# Redesigning a small helical binder for an Ignavibacteriota transporter

The target is Transporter, a protein from Ignavibacteriota; the sequence used may be only one domain of it.

Target sequence: MKNKLSLTLLALIMFSSGLYAQVGIKVNSLPPFEASEYLRPLSTWFGTYFNSGTYYDASVPELFAFKFNIVGSWAIIPENQKTFKPNPQLPGVENVEPSATIFGNKASYYLASNGFFTYPTGLSLNAVPFGIYQFAGSFYNTELMLRFFPKSKFEDSKVGVFGFGIKHDISSHIPLIPVDISVQILFNRFDFEFDDGDFENYTKLKSNNFALNVHASKTFAGMFIVYSGLQYESSSTDFEYYFEDPNNNYPAIGKRIQSISVDGDNNFRYTLGGALKLGFFVINADVNLTKFTTFTTGLSLDF

Starting design, a 67-residue minibinder: DLITKISIQIIQSLIQILQKMLQMVQQQKKELKDKGAPPKQIRRVEKEEKLLKRQLKQLKELLKEAQ

Structure prediction before any mutation:
């Protein structure tokens, strides 16, 4: 008998694996310069998701301390991120109606001299739910953190997350300051690969995410923490997919595996949140003002 | 219990999302066939449909196991 948490995790892995495999099939009719625009919101989402949930307290102890936490988040996709303006770069094909990005719904089409072409639909999603495990150790007001989701294989898909962070409590150097203040650097990598033996279905995603933040916190009654921060961030996602070129419009590009790199378009974040510390247990939640307004929550053991 | 109820609701929500995606893909397939689109474009949409149907079958089996 499997417990209910196992069934829920399996359902999420099945859904997520299929979702990213859909991305590969949807983009295979797009030349690289349109695939980039179709996929940009996904690259933005990777940044907004993986650069979230890395603090709930700006205090870093001088003596040894340890944290373990699980973080989840969700983002609201703005309407302007659900469409893009097609530009097939073909003679006589101008002013194609906006078409769905990966997060959108309805696709558009055009008729060119050498045939009818239709764009892929989107996924109609705000986010794929994913948890990140975090483990941190600190000494001398400096914290090192590892983030991960263990590499998992499900049928023809592989997915994994690895990240690393360094944080230093700079308020420890400022006497009589009424709040805790820290500076933090973060790196996160997401990997996905789908390979069923048919090169036309091959899909690979690698997202690299960076953040630098300053955050502050204050603890009330020894158990309620209010925290806030400002963060610079960036995201870049490498995609590999097979370009089908169904109308033979792009012979100079060719029908082959294409590699593109797509930058996400969020560079700044403001975070406001709260945490409740009950002994060594912590629960927290925050809101993040980014290109995709994002909510996070976490459960932690803090020693 | 509460955890079982939440698990079932999560799986049901995932199924509903995939059903909406499948409906959109099936509508696009019908439109392409009505417009006489090249077979390669119809083939892409048929691949999408096949993957979504497989995912739906898998999640529906999991929902039955959770119930």
């Amino acid at each position: 008998m499997k417990n209910k948490l196992s069934l829920t995790l399996l359902a999420l892995i099945m859904f997520s694996s299929g979702l990213y495999a859909q991305v590969g099939i949807k983009v295979n009719s797009l030349p690289p310069f349109e695939a980039s625009e179709y996929l940009r919101p996904l690259s933005t989402w990777f940044g907004t998701y993986f650069n979230s949930g890395t603090y709930y307290d700006a205090s870093v102890p001088e003596l040894f301390a340890f944290k373990f936490n699980i973080v989840g988040s969700w983002a609201i996709i703005p309407e302007n991120q659900k469409t893009f303006k097609p530009n097939p770069q073909l003679p006589g094909v101008e002013n194609v109606e906006p078409s769905a990005t990966i997060f959108g719904n309805k696709a558009s089409y055009y008729l060119a001299s050498n045939g009818f072409f239709t764009y892929p639909t989107g996924l109609s999603l705000n986010a794929v739910p994913f948890g990140i495990y975090q483990f941190a150790g600190s000494f001398y007001n400096t914290e090192l953190m590892l983030r991960f989701f263990p590499k998992s294989k499900f049928e023809d898909s592989k997915v994994g997350v690895f990240g690393f962070g360094i944080k230093h409590d700079i308020s420890s150097h400022i006497p009589l300051i009424p709040v805790d203040i820290s500076v933090q650097i973060l790196f996160n990598r997401f990997d996905f690969e789908f390979d069923d033996g048919d090169f036309e279905n091959y899909t690979k995603l690698k997202s690299n995410n960076f953040a630098l933040n300053v955050h502050a916190s204050k603890t009330f009654a020894g158990m309620f923490i209010v925290y806030s921060g400002l963060q610079y961030e960036s995201s870049s996602t490498d995609f590999e997919y097979y370009f089908e070129d169904p109308n033979n419009n792009y012979p100079a590009i060719g029908k082959r595996i294409q590699s593109i790199s797509v930058d996400g378009d969020n560079n700044f974040r403001y975070t406001l949140g709260g945490a409740l510390k009950l002994g060594f247990f912590v629960i927290n939640a925050d809101v993040n003002l980014t290109k995709f307004t994002t909510f996070t929550t976490g459960l932690s053991l803090d020693f | 219990d509460l955890i079982t109820k939440i698990s079932i609701q999560i799986i049901q929500s995932l199924i509903q999302i995939l059903q909406k995606m499948l409906q959109m893909v099936q509508q696009q397939k019908k439109e392409l066939k009505d417009k006489g689109a090249p077979p390669k474009q119809i083939r892409r949409v048929e691949k999408e449909e096949k993957l979504l149907k497989r995912q739906l079958k898998q999640l529906k089996e999991l929902l039955k196991e959770a119930q």

The structures here are computed models, and each outcome is a predicted change in binding, not one measured in a lab.

1. Flag on Lys40Phe/Glu48Ala, both on the binder's second helix: possible loss of predicted affinity against the starting design. Lys40 had formed a salt bridge with target Glu244 and packed on Pro246; Phe40 kept only the packing. Glu48 had paired with target Lys26 and lain against Gln22, Ile25 and Lys26, while Ala48 made only slight contact with Gln22 and Ile25. The likely reason is the loss of two charge pairs, though the two mutations can't be separated. The starting design remained the best design so far.

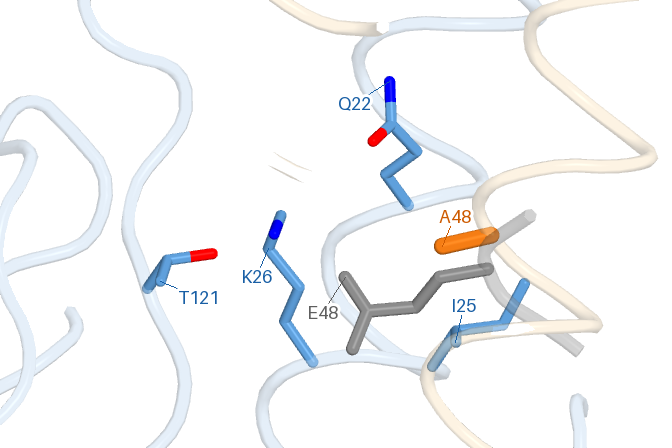
Close-up of Glu48Ala, with the old side chain in gray, the new one in orange and target residues Gln22, Ile25, Lys26 and Thr121 in blue. The close-ups each come from a single predicted structure, whose polar contacts are dashed; a bond that most other predictions lack is treated as absent in the text.

2. The binder was altered by Lys35Met/Leu59Tyr, one mutation near the end of the first helix and one late in the second. Its predicted grip on the target was thereby tightened. Met35 gave up a hydrogen bond to target Tyr109 but still packed on Tyr109 and Phe116. Leu59 had touched only Ala11; Tyr59 packed on Met14, Gly18 and Phe154 and hydrogen-bonded to Ser17 and to the backbone of Met14 and Gly18. Tyrosine probably suited this spot because it is both aromatic and able to hydrogen-bond. The whole binder also shifted in the model, so the gain may not belong to either residue alone. This became the best design so far.

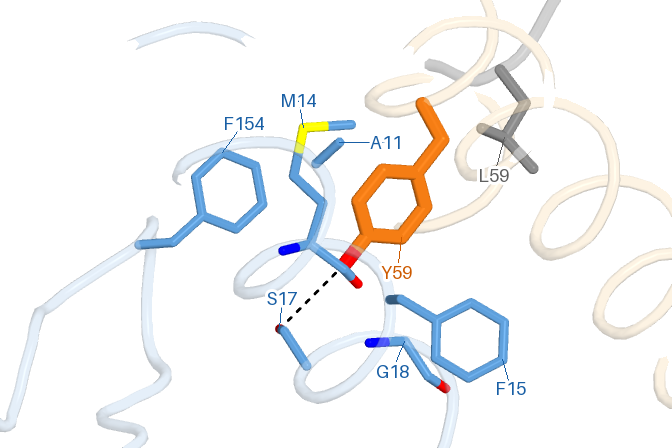
Close-up of Leu59Tyr, with target residues Ala11, Met14, Phe15, Ser17, Gly18 and Phe154.

3. With Gln28Phe/Arg54Tyr, the association of this binder with the target was predicted to deteriorate, and by a large margin. Gln28, on the first helix, had hydrogen-bonded to target Thr118 and to the backbone of Tyr119. Phe28 packed on Ala107, Thr118 and Thr121 but formed neither bond. On the second helix, Arg54 had held Asp156 and Asp196 through salt bridges; Tyr54 reached Glu155 instead, with a single hydrogen bond. The added packing probably could not repay the lost polar and charged contacts. The design from trial 2 stayed the best.

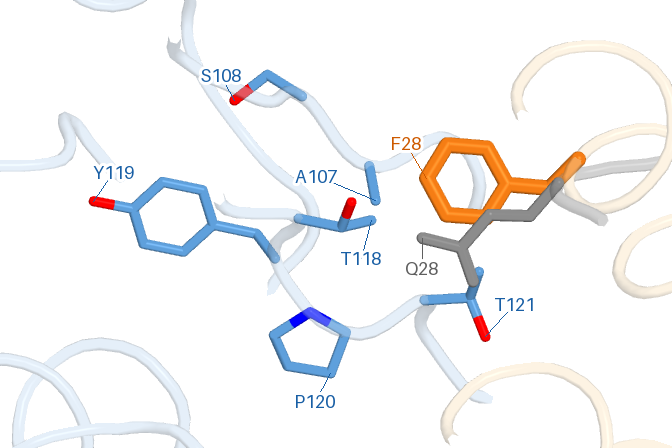
Close-up of Gln28Phe, with target residues Ala107, Ser108, Thr118, Tyr119, Pro120 and Thr121.

4. With Leu18Gly/Glu48Gly, one mutation on each helix, the overall complex was predicted to be far more loosely bound. Leu18 had made only slight contact with target Gly18, and Gly18 of the binder made none. Glu48 lost its salt bridge with Lys26 and its packing on Ile25 and Lys26, leaving a hydrogen bond from the binder's own backbone to Gln22. Glycine also tends to loosen helices, which may help explain a drop larger than the lost contacts suggest. The best design so far was unchanged.

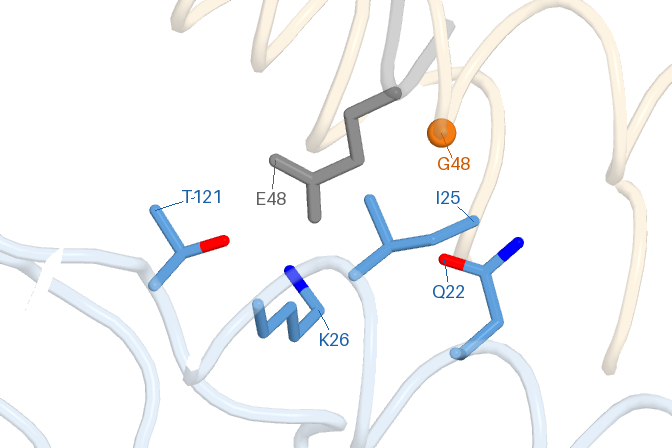
Close-up of Glu48Gly, with target residues Gln22, Ile25, Lys26 and Thr121.

5. Versus the best design so far, Leu14Tyr/Met24Ala/Lys47Glu/Leu52Met was predicted to bind much worse. On the first helix, Tyr14 exchanged contact with target Gly18 for Ala11 and Leu12 while keeping Phe15, and Ala24 lost most of Met24's packing on Asn105. On the second, Met52 still packed on Gln22, but Glu47 lost the salt bridge that Lys47 had made with Glu200. Placing a negative charge near Glu200 is a plausible cause, but four mutations came together. None was carried forward.

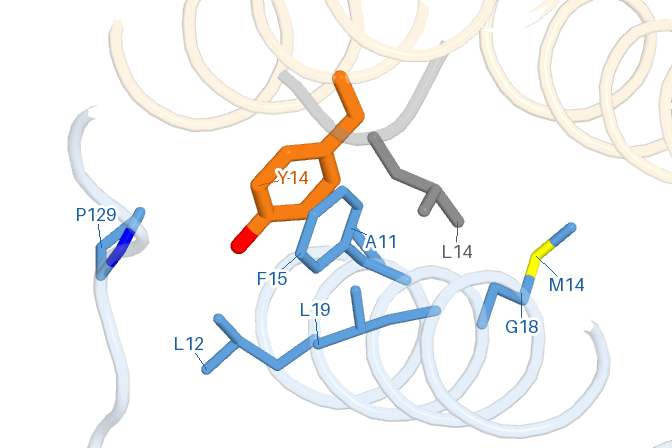
Close-up of Leu14Tyr, with target residues Ala11, Leu12, Met14, Phe15, Gly18, Leu19 and Pro129.

6. Flag on Gln28Lys/Glu48Ser: possible loss of predicted affinity, and a large one. Lys28 still packed on target Thr121 but lost the hydrogen bonds to Thr118 and the backbone of Tyr119. Ser48 hydrogen-bonded to Gln22, yet no longer packed on Ile25 or paired with Lys26. Serine is probably too short to replace glutamate here. The pose moved as well, which blurs the share of each mutation, and the best design so far stood.

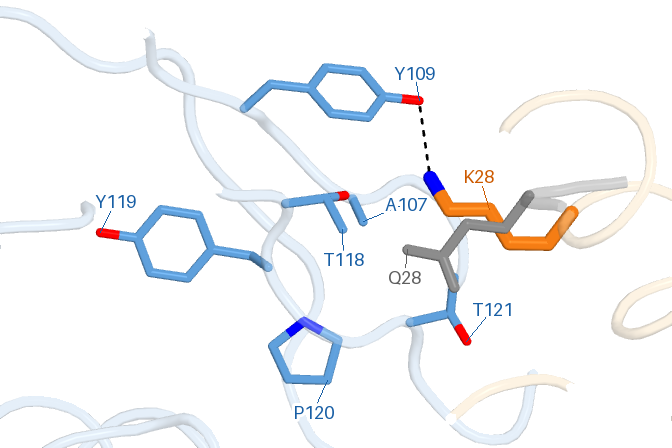
Close-up of Gln28Lys, with target residues Ala107, Tyr109, Thr118, Tyr119, Pro120 and Thr121.

7. The binder was altered by Ile17Gln/Ala37Ser/Arg44Gln/Gln58Arg, which spanned both helices and the loop between them. Its predicted grip was kept about as it was. Gln17 gave up packing on target Phe15 but hydrogen-bonded to the backbone of Leu123 and Ser124. Ser37 nearly lost touch with Phe116. Gln44 moved from Ser29 and Pro246 to Asn28 and Glu244, and Arg58 gained a salt bridge with Glu155. The new polar contacts may have offset the lost packing. The best design so far did not change.

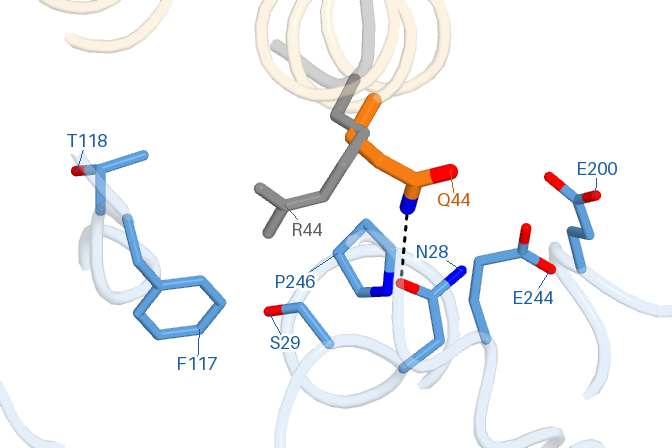
Close-up of Arg44Gln, with target residues Asn28, Ser29, Phe117, Thr118, Glu200, Glu244 and Pro246.

8. With Lys47His/Leu51Val, both on the second helix, the association with the target was predicted to hold. His47 lost the salt bridge to target Glu200 but packed on Ile25 and hydrogen-bonded to Asn201. The smaller Val51 kept Ile25 and let go of Phe194. Histidine's new contacts may have made up for the missing charge pair. The pair was not carried forward.

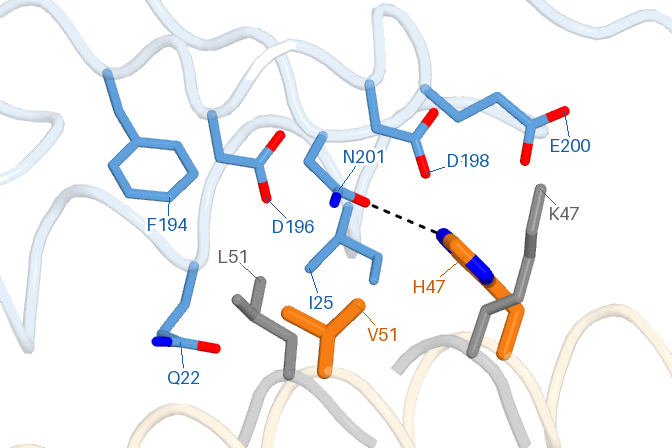
Close-up of Lys47His and Leu51Val, with target residues Gln22, Ile25, Phe194, Asp196, Asp198, Glu200 and Asn201.

9. With Met24Leu/Glu48Asp/Arg54Lys/Tyr59Gln, the overall complex was predicted to be about as tightly bound as before. Leu24 still packed on target Asn105 and added Thr121. Asp48 kept the salt bridge with Lys26, and Lys54 stayed paired with acidic residues, Glu155 and Asp156. Gln59 lost Tyr59's wide set of contacts, keeping a hydrogen bond to the backbone of Ala11 and some packing there. Conserving charge at 48 and 54 probably helped. The best design so far stayed in place.

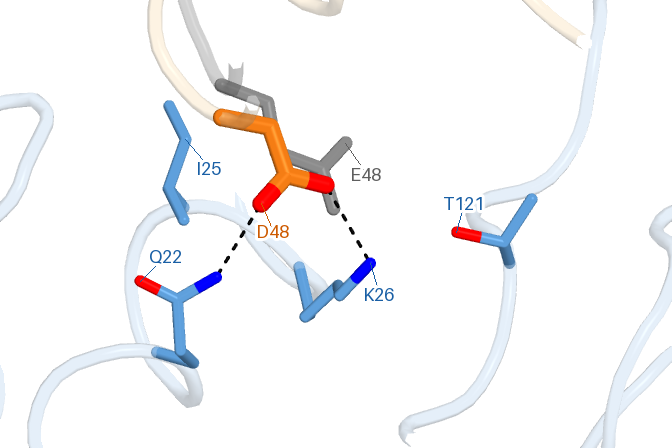
Close-up of Glu48Asp, with target residues Gln22, Ile25, Lys26 and Thr121.

10. Versus the best design so far, Ala37Asp/Gln41Glu/Lys47Met/Leu62Met was predicted to bind about equally well. In the loop, Asp37 lost contact with target Phe116. On the second helix, Glu41 kept packing on Phe116 and Phe117 and a hydrogen bond to the backbone of Thr118. Met47 lost the Glu200 salt bridge, while Met62 still covered Met14 and Phe154. As most of the packing survived, the lost contacts may have mattered little. The best design so far was kept.

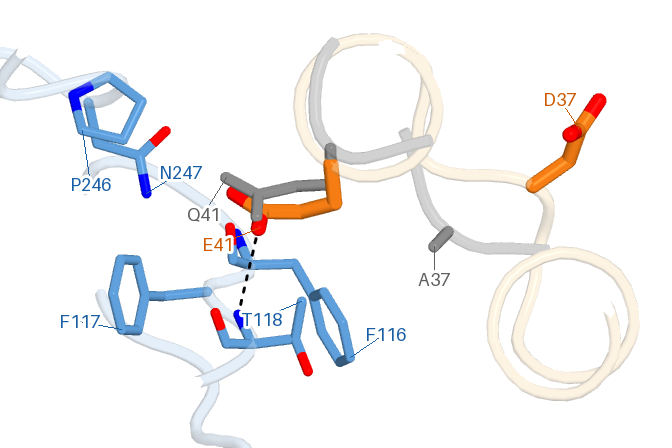
Close-up of Gln41Glu and Ala37Asp, with target residues Phe116, Phe117, Thr118, Pro246 and Asn247.

11. Flag on Met21Gln/Gln41Asn: possible no-op for predicted affinity. On the first helix, Gln21 still packed on target Leu123 but not on Gln22. On the second, the shorter Asn41 kept Phe116, through packing and a backbone hydrogen bond, and lost Phe117 and Thr118. Nearby, Arg43 gained a salt bridge with Glu200, which may have compensated. Neither mutation was carried forward.

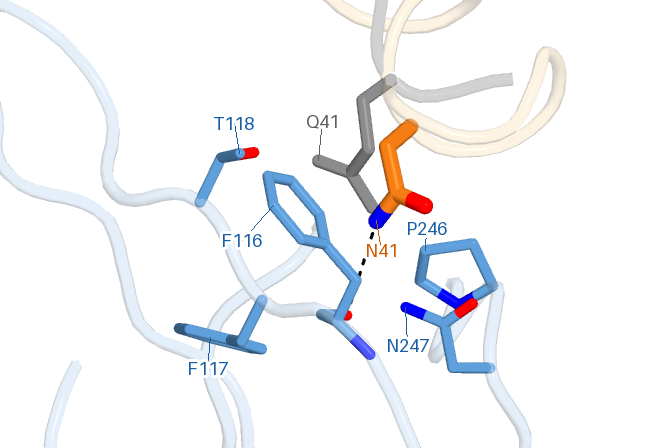
Close-up of Gln41Asn, with target residues Phe116, Phe117, Thr118, Pro246 and Asn247.

12. The binder was altered by Ser13Tyr/Gln28Tyr, both on the first helix, and its predicted grip was kept about as it was. Ser13 had hardly met the target; Tyr13 packed on Phe15 and Pro129 and hydrogen-bonded to the backbone of Ala127. Tyr28 lost Thr118, but kept a hydrogen bond to the backbone of Tyr119, added one at Ser108, and packed on Ala107, Tyr109 and Thr121. Tyrosine, unlike phenylalanine, can hydrogen-bond, which may be why it was tolerated at 28. The best design so far was unchanged.

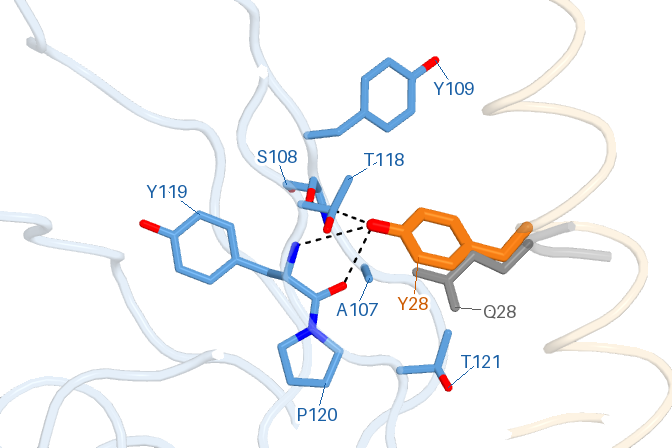
Close-up of Gln28Tyr, with target residues Ala107, Ser108, Tyr109, Thr118, Tyr119, Pro120 and Thr121.

13. With Leu14Pro/Met24Ile/Pro38Ala/Tyr59Ile, the association with the target was predicted to deteriorate. Pro14 kept target Phe15 but lost Gly18, Ile24 swapped Asn105 for Thr121, and Ala38, in the loop, lost Phe116. Ile59 packed only on Phe15, without any of Tyr59's hydrogen bonds. Proline also tends to disrupt a helix, a likely contributor at 14, though the four effects can't be untangled. The design from trial 2 still led.

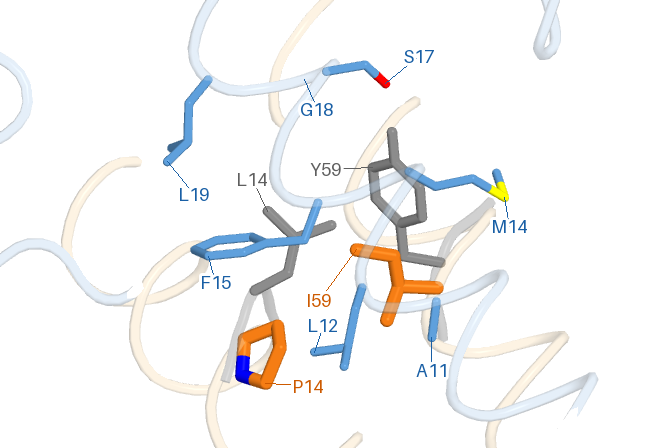
Close-up of Tyr59Ile and Leu14Pro, with target residues Ala11, Leu12, Met14, Phe15, Ser17, Gly18 and Leu19.

14. With Ile3Glu/Met24Leu/Lys47Arg/Glu48Asn, two mutations on each helix, the overall complex was predicted to be more tightly bound. Glu3 exchanged packing on target Lys4 for packing on Leu7 and hydrogen bonds to the backbone of Leu7 and Thr8. Leu24 still packed on Asn105. Arg47 bridged to both Glu200 and Glu244, where Lys47 had reached only Glu200. Asn48 replaced the Lys26 salt bridge with hydrogen bonds to Gln22 and Lys26, and still packed on Ile25 and Lys26. The extra polar contacts probably helped, but no single mutation can claim the gain. All four were carried forward in the new best design so far.

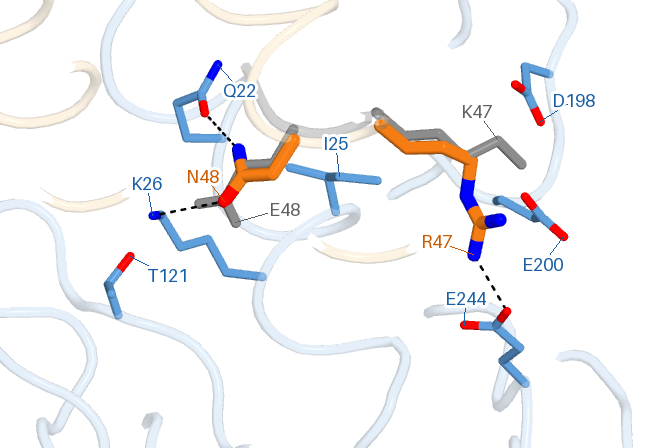
Close-up of Glu48Asn and Lys47Arg, with target residues Gln22, Ile25, Lys26, Thr121, Asp198, Glu200 and Glu244.

15. Versus the best design so far, Pro38Ala/Ala66Val was predicted to bind worse. Ala38 lost Pro38's packing on target Phe116. Val66, near the end of the second helix, gained packing on Lys4 and Leu7, plus a hydrogen bond from its own backbone to Lys4. The pose shifted, however, and Glu3 lost its contacts with Leu7 and Thr8. That loss may have outweighed what Val66 gained. The design from trial 14 remained the best.

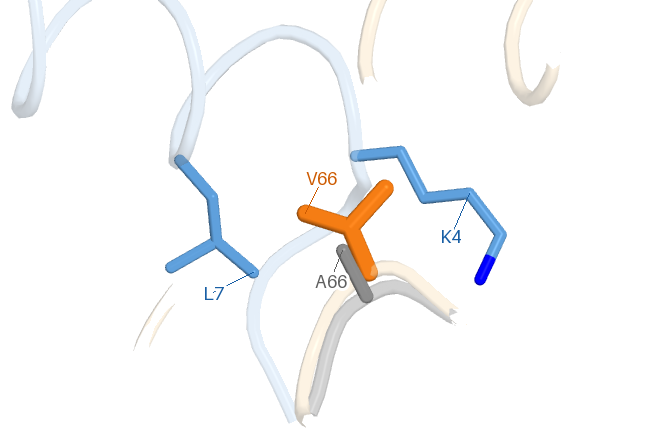
Close-up of Ala66Val, with the old binder laid onto the new pose and target residues Lys4 and Leu7.

16. Flag on Ile6Thr/Met21Gly/Gln28Met/Arg54Tyr: possible loss of predicted affinity, and a large one. Thr6 lost a slight contact with target Thr8, and Gly21 lost Met21's packing on Gln22 and Leu123. Met28 packed on Ala107 and Thr121 without the hydrogen bonds of Gln28, and Tyr54 gave up both aspartate salt bridges for a faint contact with Glu155. Nonpolar Met28 probably could not satisfy the polar groups that Gln28 had met. None of the four was kept.

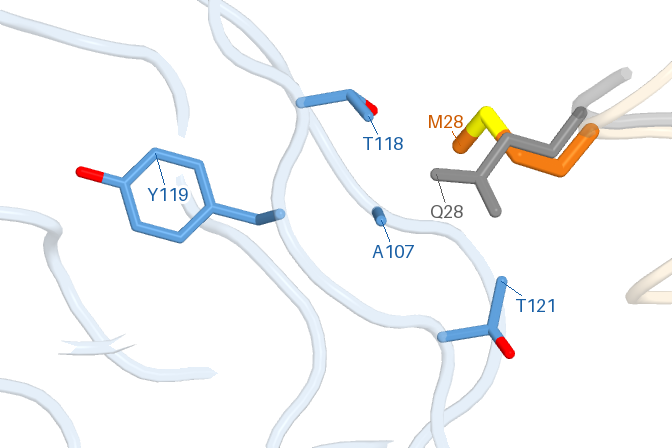
Close-up of Gln28Met, with target residues Ala107, Thr118, Tyr119 and Thr121.

The best design overall was the one from trial 14, predicted to bind far better than the starting design. It carries Ile3Glu, Met24Leu, Lys35Met, Lys47Arg, Glu48Asn and Leu59Tyr.

Final design: DLETKISIQIIQSLIQILQKMLQLVQQQKKELKDMGAPPKQIRRVERNEKLLKRQLKQYKELLKEAQ

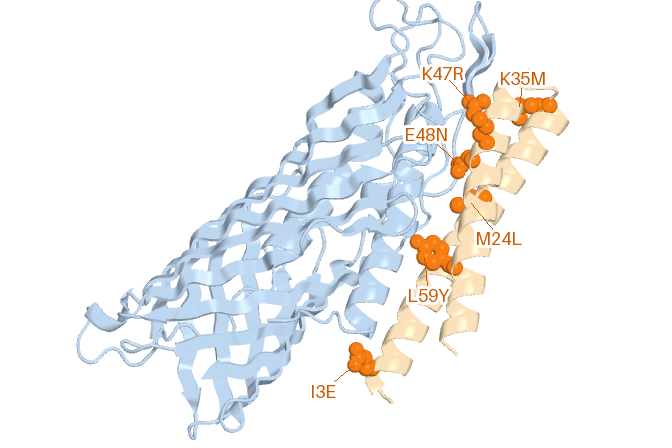
The whole final complex, with the target in pale blue, the binder in pale orange and the side chains that differ from the start as orange spheres.

What the predictions favor is a binder that joins greasy packing to well-placed polar groups. Along the first helix, Ile10, Leu14 and Ile17 cover target Phe15; Tyr or Pro at 14 appeared only in weaker designs, always with other mutations. Position 28 wants a side chain that can hydrogen-bond to the backbone of Tyr119: Gln and Tyr kept that bond, while Phe, Lys and Met lost it in designs that fell far behind. On the second helix, position 48 favors Asn, Asp or Glu, which reach Lys26 and pack on Ile25; Ala, Gly and Ser came with losses. Position 47 faces Glu200 and accepted Arg, Lys, His and Met, whereas Glu came with a large loss. Position 54 suits Arg or Lys beside the target's acidic residues, and Tyr there fared badly twice, each time alongside a change at 28. At 59, Tyr looks good and Gln was tolerated, while Ile appeared in a weaker design. Positions 37 and 41 seem forgiving. Pro38 is best left alone, since Ala there came with a loss twice, though never by itself. Above all, avoid giving up hydrogen bonds or charge pairs for bulk alone, and be wary of glycine or proline within the helices.